# Mutating a helical minibinder against a YokE-like PH domain

A loop methionine, followed directly by a leucine and a tyrosine, marked a greasy edge of the site on this target, the YokE-like PH domain-containing protein from Alkalicoccobacillus. The binder was an 89-residue minibinder with three helices.

Target sequence: MNTFKEQVAPLGKTYLLVYSKHLETLQSLLDSDENILTIGAQSIKRNRIFAITESRLIIVTFDGKGKEHQIFEQDKIQNIRVKPKMLYYDVSFNYNEEKYNYFPEEGIKLFSPITGSEVHN

Starting binder: SAEELMKAIRKVFEEILEVLEEMEKALKEKGKEEEAEDVKEERDFLLSGLEELFEKIRSGKITEEELKDILEDAKKFKRKIRRKLRELQ

Co-folded model of the target and the binder:
Amino acid sequence: MNTFKEQVAPLGKTYLLVYSKHLETLQSLLDSDENILTIGAQSIKRNRIFAITESRLIIVTFDGKGKEHQIFEQDKIQNIRVKPKMLYYDVSFNYNEEKYNYFPEEGIKLFSPITGSEVHN
Amino acid sequence: SAEELMKAIRKVFEEILEVLEEMEKALKEKGKEEEAEDVKEERDFLLSGLEELFEKIRSGKITEEELKDILEDAKKFKRKIRRKLRELQ
């Protein structure tokens, strides 16, 4: 029952301004009754916004290297690993036998809906 | 006032950039070149974002209360990266 604005608010005021175009795209990709459970950002290597909903992982990329988005069905995400680094988390997983790698700033919190409520490594 | 808040925000960002520069150097000294490059990219991102942020402030699209929130976000981020720099050293 939270609005889109309330659901993305955990990014903080600064990131809401910096990533405003990413968030417009993200909003357009959500189904009308789909809710964001966690939201996150990546500012290393690429500029991305991550949203995990009840059923999907949605990633919006928009920077000088291009514009794109990727959508993953949660139940098809396999072998997720979340490793802390200096300024980000190194997150990898398999989807349809392909490996994906991302570098979100709050990887443990962001991916908790997929890994469970607690991730230590 | 908005002008005082903008000056405070700029100062905090400048301090953040200094910490990131120290972090890059420390990572290079430890032979962690890839992580040092990642820190440099973050610094470049923040420089670009700061200019974009100030453009929005000058256009009047950001309220004084939002400026206070941005300042607090910046201070929190500065504390976080200072802690990480201490742990690195």

Nothing was measured in a lab, so every structure and outcome here is a computed prediction. Each design was compared with its parent, the best design up to that point, and all mutations were in the binder.

## The Lys13 helix and the loops around Ile44 and Met86

The first design changed Asp69 to Ala and Lys78 to Arg, both in helix 3. Asp69 had rested against target Lys13, while Lys78 had no steady target contact. The predicted result was parity, so the parent stayed. Ala69 still touched Lys13, suggesting that this contact did not need a carboxylate.

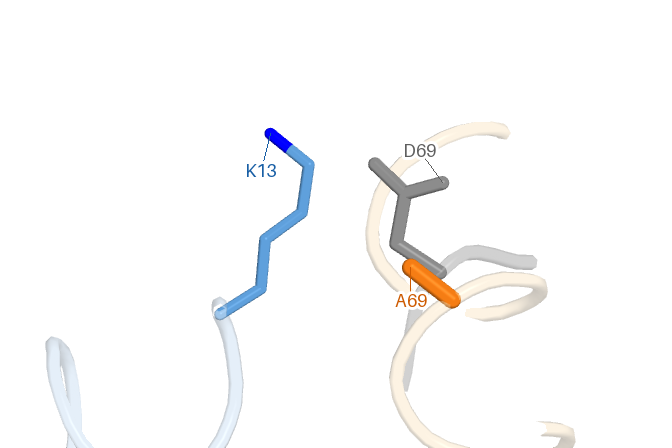
Asp69 to Ala beside target Lys13, with the old side chain in gray, the new one in orange and the target residue in blue. In every panel, a dashed line is a polar contact in that particular model; some don't hold up in repeat predictions, and the text doesn't count them.

Next came Asp38 to Asn in helix 2 and Leu88 to His in helix 3. Asp38 had touched target Ile44, salt-bridged Lys45 and hydrogen-bonded Tyr88; binder Leu88 had met target Met86. The pair was expected to leave binding as it was and was not kept. His88 still met Met86, and Asn38 replaced the salt bridge with a hydrogen bond, apparently an adequate substitute.

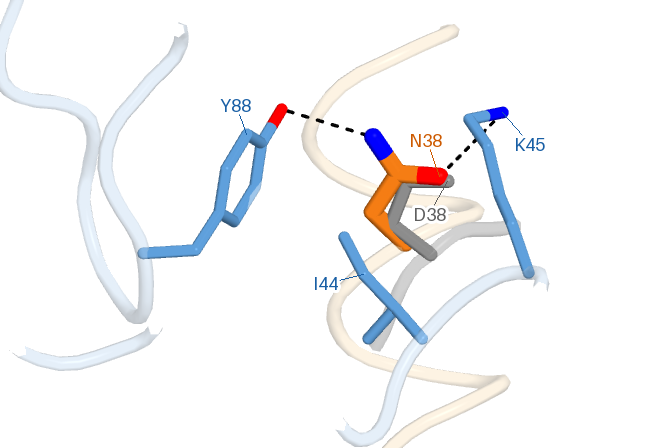
Asp38 to Asn with target Ile44, Lys45 and Tyr88.

Glu42 to Leu in helix 2 was paired with Asp73 to Glu in helix 3. Glu42 had hydrogen-bonded target Ser43 and touched Leu87, close to the like charge of Glu105; Asp73 had bonded to the target's Thr14 backbone. With these mutations, predicted affinity climbed sharply, and the design became the parent.

Leu42 nestled against target Ile44 and Leu87. Glu73 lay against Gly12 and Lys13, hydrogen-bonding to the Lys13 and Thr14 backbone and the Thr14 side chain. Leucine probably suited its hydrophobic neighbors while removing a repulsion, and the longer acid could better reach the start of the target helix. Either mutation could have supplied most of the gain.

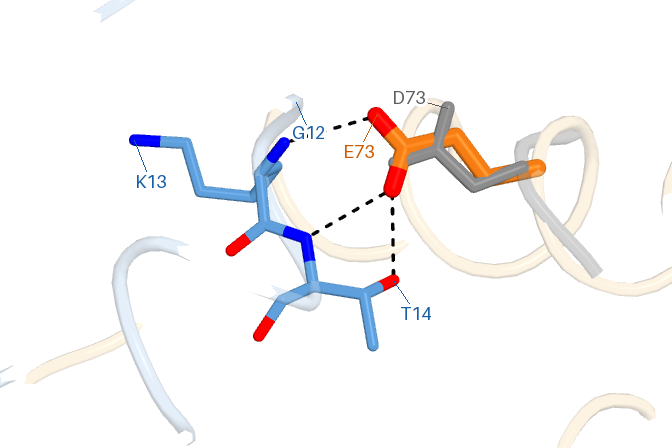
Asp73 to Glu with target Gly12, Lys13 and Thr14.

## The middle of helix 2 and its helix 1 neighbor

Leu27 to Met in helix 1 came with Phe45 to Gln in helix 2. Leu27 had touched target Met86, and Phe45 had spanned Tyr15, Val18, Tyr19, Ser43 and Asn47. In the model, the pair seemed unfavorable to binding and was dropped. Met27 kept its contact, but Gln45 only grazed Ser43 and Asn47, so lost ring packing was the likelier cause.

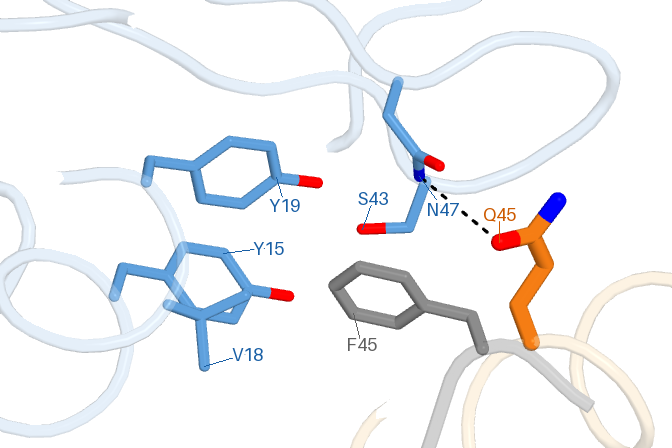
Phe45 to Gln with target Tyr15, Val18, Tyr19, Ser43 and Asn47.

Another design combined Leu27 to Ile, again at target Met86, with Glu41 to Gln. Glu41 had leaned on target Ile44 and bonded to the Lys45 backbone. The prediction was a loss of affinity, and the parent stood. Ile27 still reached Met86, while Gln41 kept the hydrogen bond but left Ile44. That packing, the missing charge or isoleucine's branching could each have mattered.

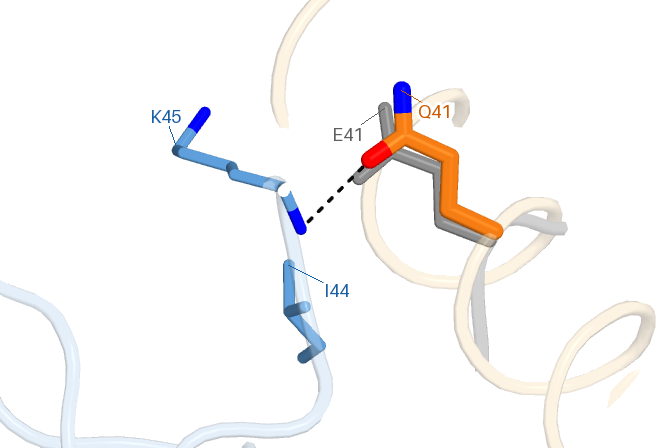
Glu41 to Gln with target Ile44 and Lys45.

## Along the target helix, from Lys13 to Val18

Farther along helix 2, Gly49 to Gln accompanied Lys56 to Ile. Gly49 had scarcely reached target Val18; Lys56 had lain against Leu17, hydrogen-bonding to its backbone and to Ser20. Binding was expected to stay about the same, so neither was retained. Gln49 packed against Val18 while Ile56 only brushed Leu17, and the effects may have cancelled.

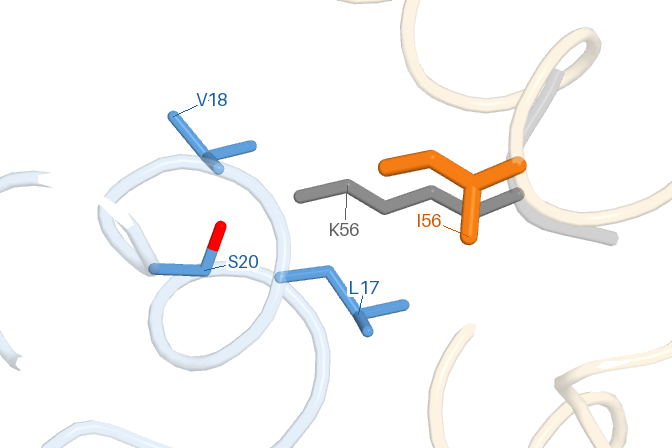
Lys56 to Ile with target Leu17, Val18 and Ser20.

Arg43 to Ile in helix 2 was tried with Glu66 to Asp in helix 3. Binder Arg43 had no consistent target partner, whereas Glu66 had packed and formed a salt bridge with target Lys13. Modelled affinity rose, making this the new parent. Asp66 kept the bridge, binder Asp69 gained one to the same lysine, and Ile43 stayed off the interface. Better charge pairing was possible, but the contacts did not settle the cause.

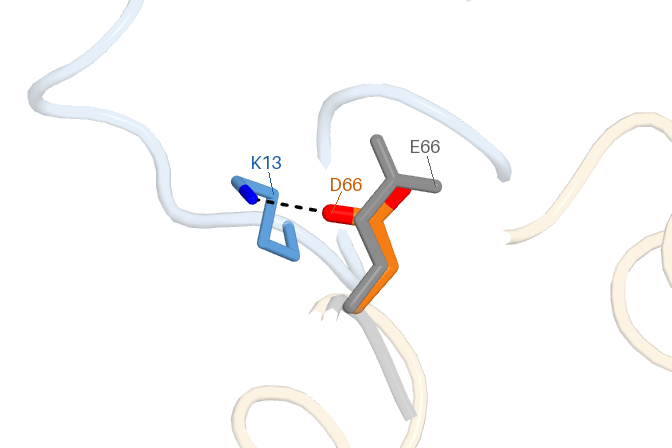
Glu66 to Asp beside target Lys13.

Gly49 to Val and Glu52 to Leu followed, both in helix 2. Gly49 had skimmed target Val18, and Glu52 had made only glancing contact with Leu17, Val18 and Ser20. The pair appeared favorable to predicted binding and was carried forward. Both new side chains settled onto Val18, although binder Lys56 lost its hold on Leu17 and Ser20. Covering a hydrophobic residue plausibly outweighed those lost contacts.

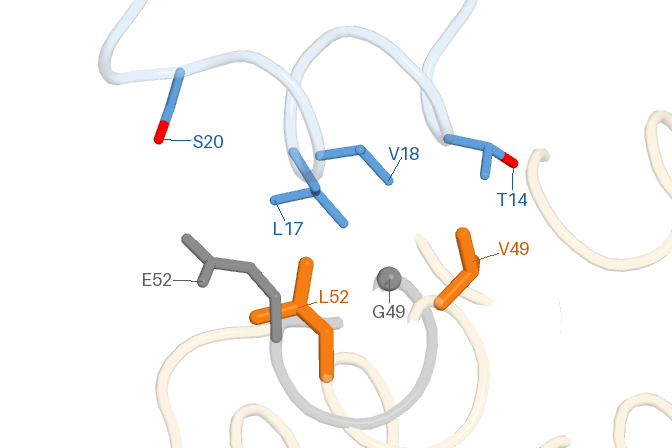
Gly49 to Val and Glu52 to Leu with target Thr14, Leu17, Val18 and Ser20.

## The Ile44 loop and the helix around Leu17

Leu42 to Val was combined with Ile62 to Tyr, in the loop before helix 3. Leu42 had contacted target Ile44 and Leu87, and Ile62 had contacted Leu17. The computed result was a loss of affinity, so both were discarded. The replacements kept the same partners, leaving no clear explanation in the contacts.

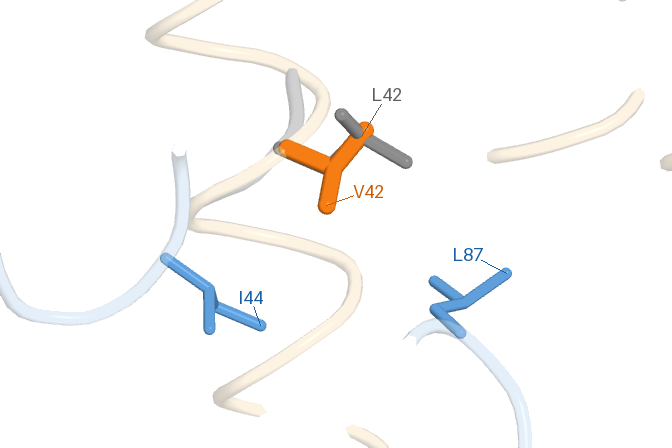
Leu42 to Val with target Ile44 and Leu87.

The next design made Glu41 to Thr and, in helix 3, Ile70 to Phe. Glu41 had engaged target Ile44 and the Lys45 backbone, while Ile70 had rested on Lys13. These mutations were expected to weaken binding and were not kept. Phe70 added contact with Thr14, but Thr41 hardly reached its loop and lost the hydrogen bond. As with Gln41, poorer packing on Ile44 may have contributed.

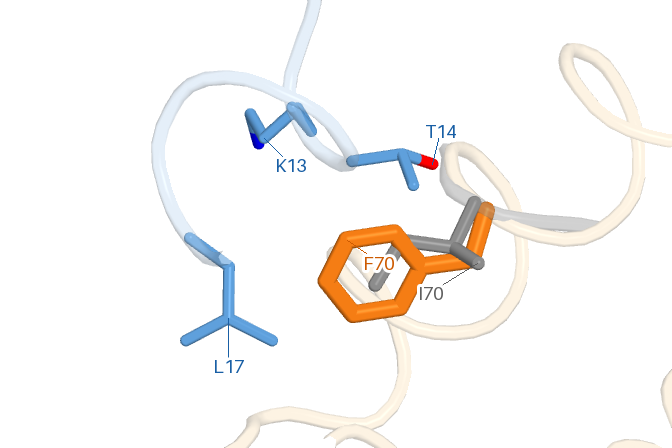
Ile70 to Phe with target Lys13, Thr14 and Leu17.

Leu52 to Tyr went in with Glu73 to Trp. Leu52 had covered target Val18, and Glu73 had hydrogen-bonded to Lys13 and Thr14. Predicted affinity slipped, leaving the parent in place. Tyr52 kept Val18 and added packing and a backbone bond at Leu17. Trp73 lay on Thr14 and Tyr15 without the glutamate's hydrogen bonds, which was the more likely cost.

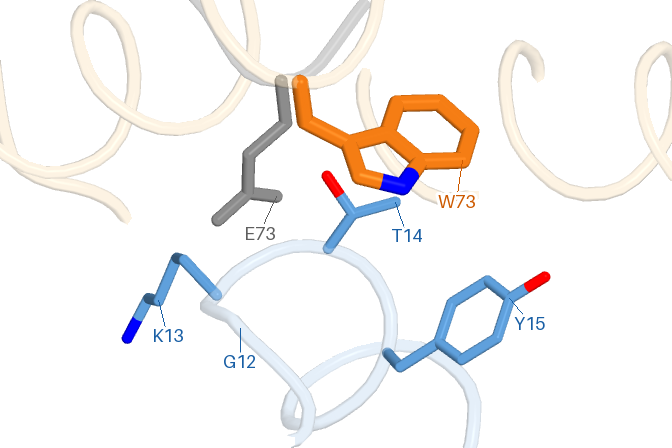
Glu73 to Trp with target Gly12, Lys13, Thr14 and Tyr15.

## The Tyr15 and Tyr19 patch and the Lys13 edge

Phe45 to Lys was paired with Val49 to Met. Phe45 had covered target Tyr15, Val18, Tyr19 and Ser43, with Val49 also on Val18. The combination seemed unfavorable to modelled binding and was set aside. Met49 reached Tyr15 as well as Val18, but binder Lys45 traded the ring's packing for a hydrogen bond to Asn47, probably a poor exchange on this largely nonpolar patch.

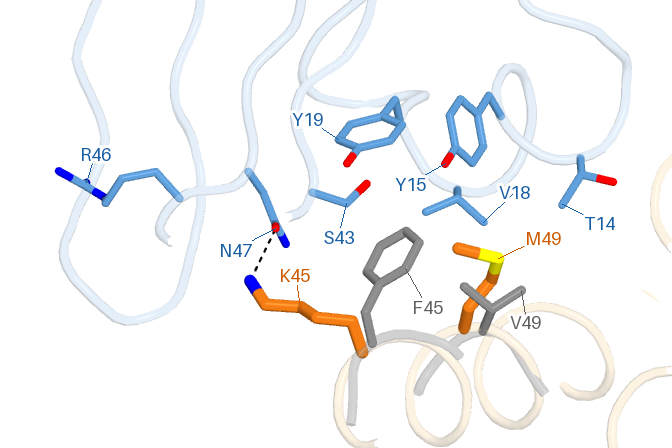
Phe45 to Lys and Val49 to Met with target residues including Tyr15, Val18, Tyr19 and Asn47.

Then came Phe45 to Met, over the same patch, and Ile70 to Leu, where isoleucine had touched target Lys13. The prediction was lower affinity, and the parent remained. Leu70 extended to Thr14 and Leu17, while Met45 held only Tyr19 and Ser43. Binder Glu41 and Leu42 also lost target Ile44. A flexible hydrophobic chain may have been unable to replace a broad ring.

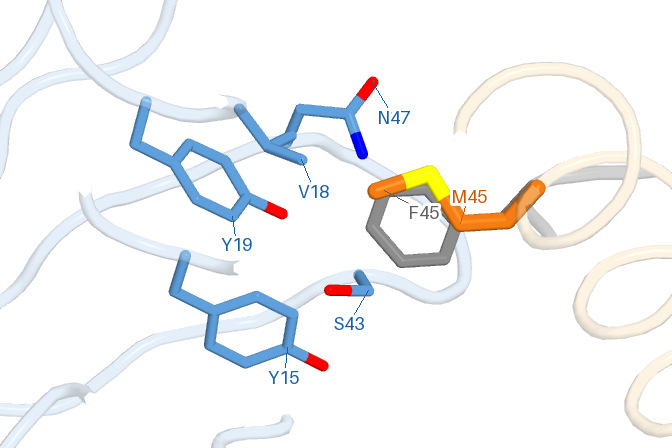
Phe45 to Met with target Tyr15, Val18, Tyr19, Ser43 and Asn47.

Asp38 to Asn was then combined with Phe45 to Lys. Asp38 had engaged target Ile44, Lys45 and Tyr88, and Phe45 the tyrosine patch. This design was expected to bind more weakly and was dropped. Asn38 lost the salt bridge, and the new lysine bonded to Asn47 and the Ser43 backbone, away from the tyrosines. Asn38 had been tolerated in a different background, so suspicion fell mainly on the missing ring.

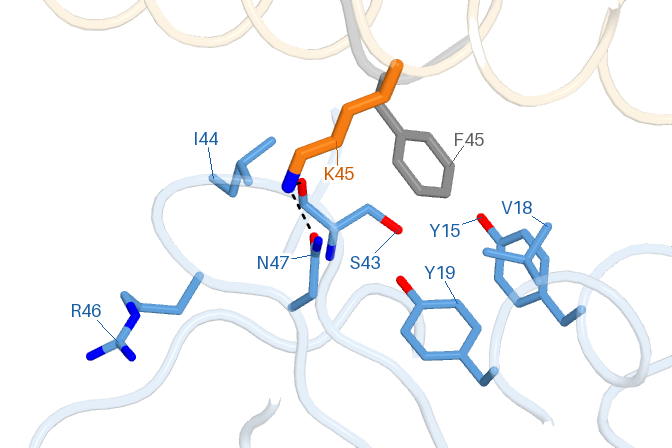
Phe45 to Lys with target residues including Tyr15, Tyr19, Ser43 and Asn47.

Asp66 to Leu and Asp69 to Leu replaced the acids that had, respectively, salt-bridged and touched target Lys13. Computed affinity was preserved, and the parent was unchanged. Both leucines lay against that lysine, while binder Ile70 lost contact with it. Packing along the lysine's hydrocarbon stem may have compensated for the charge pair.

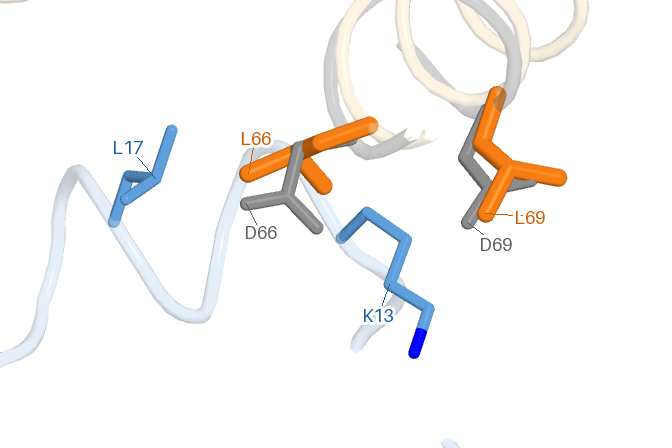
Asp66 to Leu and Asp69 to Leu with target Lys13 and Leu17.

Glu35 to Lys in helix 2 came with Asp69 to Arg. Glu35 had grazed target Met86, and Asp69 had rested on Lys13. The pair seemed inconsequential for predicted binding and was not adopted. Lys35 packed against Met86 and Arg69 against Lys13, again suggesting that charge mattered little at position 69.

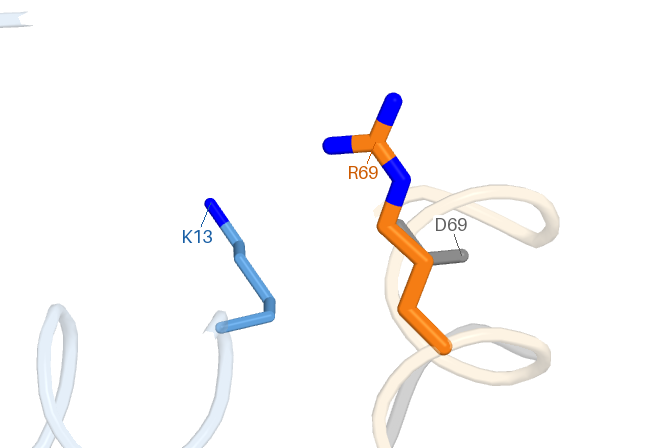
Asp69 to Arg beside target Lys13.

Phe45 to Thr was tried with Ile70 to Met, at positions that had touched the target's tyrosine patch and Lys13, respectively. The modelled outcome was a loss of affinity, and neither was kept. Met70 added Thr14 and Leu17, but Thr45 merely brushed Ser43, probably leaving the patch uncovered.

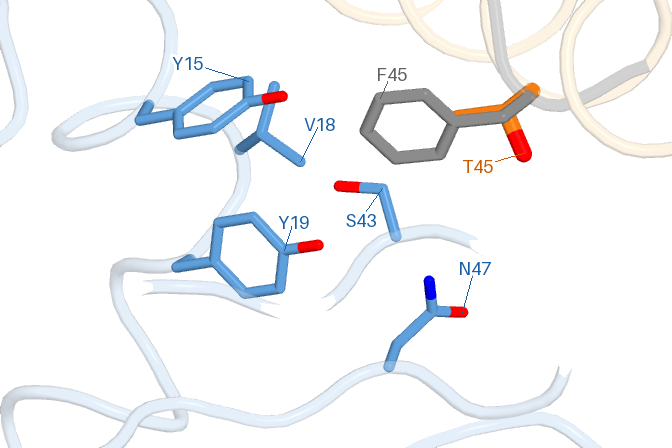
Phe45 to Thr with target Tyr15, Val18, Tyr19, Ser43 and Asn47.

## The whole interface

The best design carried Glu42 to Leu, Arg43 to Ile, Gly49 to Val, Glu52 to Leu, Glu66 to Asp and Asp73 to Glu. It was predicted to bind far better than the start, with a confidently modelled interface.

Final binder: SAEELMKAIRKVFEEILEVLEEMEKALKEKGKEEEAEDVKELIDFLLSVLELLFEKIRSGKITEEDLKDILEEAKKFKRKIRRKLRELQ

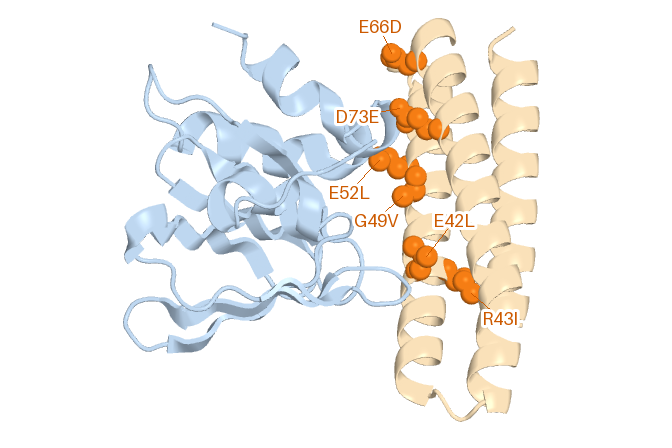
The final complex, with the target in pale blue, the binder in pale orange and side chains that differ from the start as orange spheres.

The predictions favored a hydrophobic stripe along binder helix 2: Leu42 against target Ile44 and Leu87, Phe45 across Tyr15, Val18 and Tyr19, and Val49 and Leu52 over Val18. Around it, they favored long acids that reached the target backbone, with Glu41 at Lys45 and Glu73 at Lys13 and Thr14. Binder positions 66 and 69 were more permissive, accepting acidic or nonpolar side chains beside Lys13.

The changes to avoid, on these predictions, were removing the ring at 45, replacing the glutamates at 41 or 73, and shortening Leu42. Every design that replaced Ile70 also fared worse, despite added contacts there. Because mutations always came in pairs, each single-position preference remained an inference, with the most repeated support behind Phe45.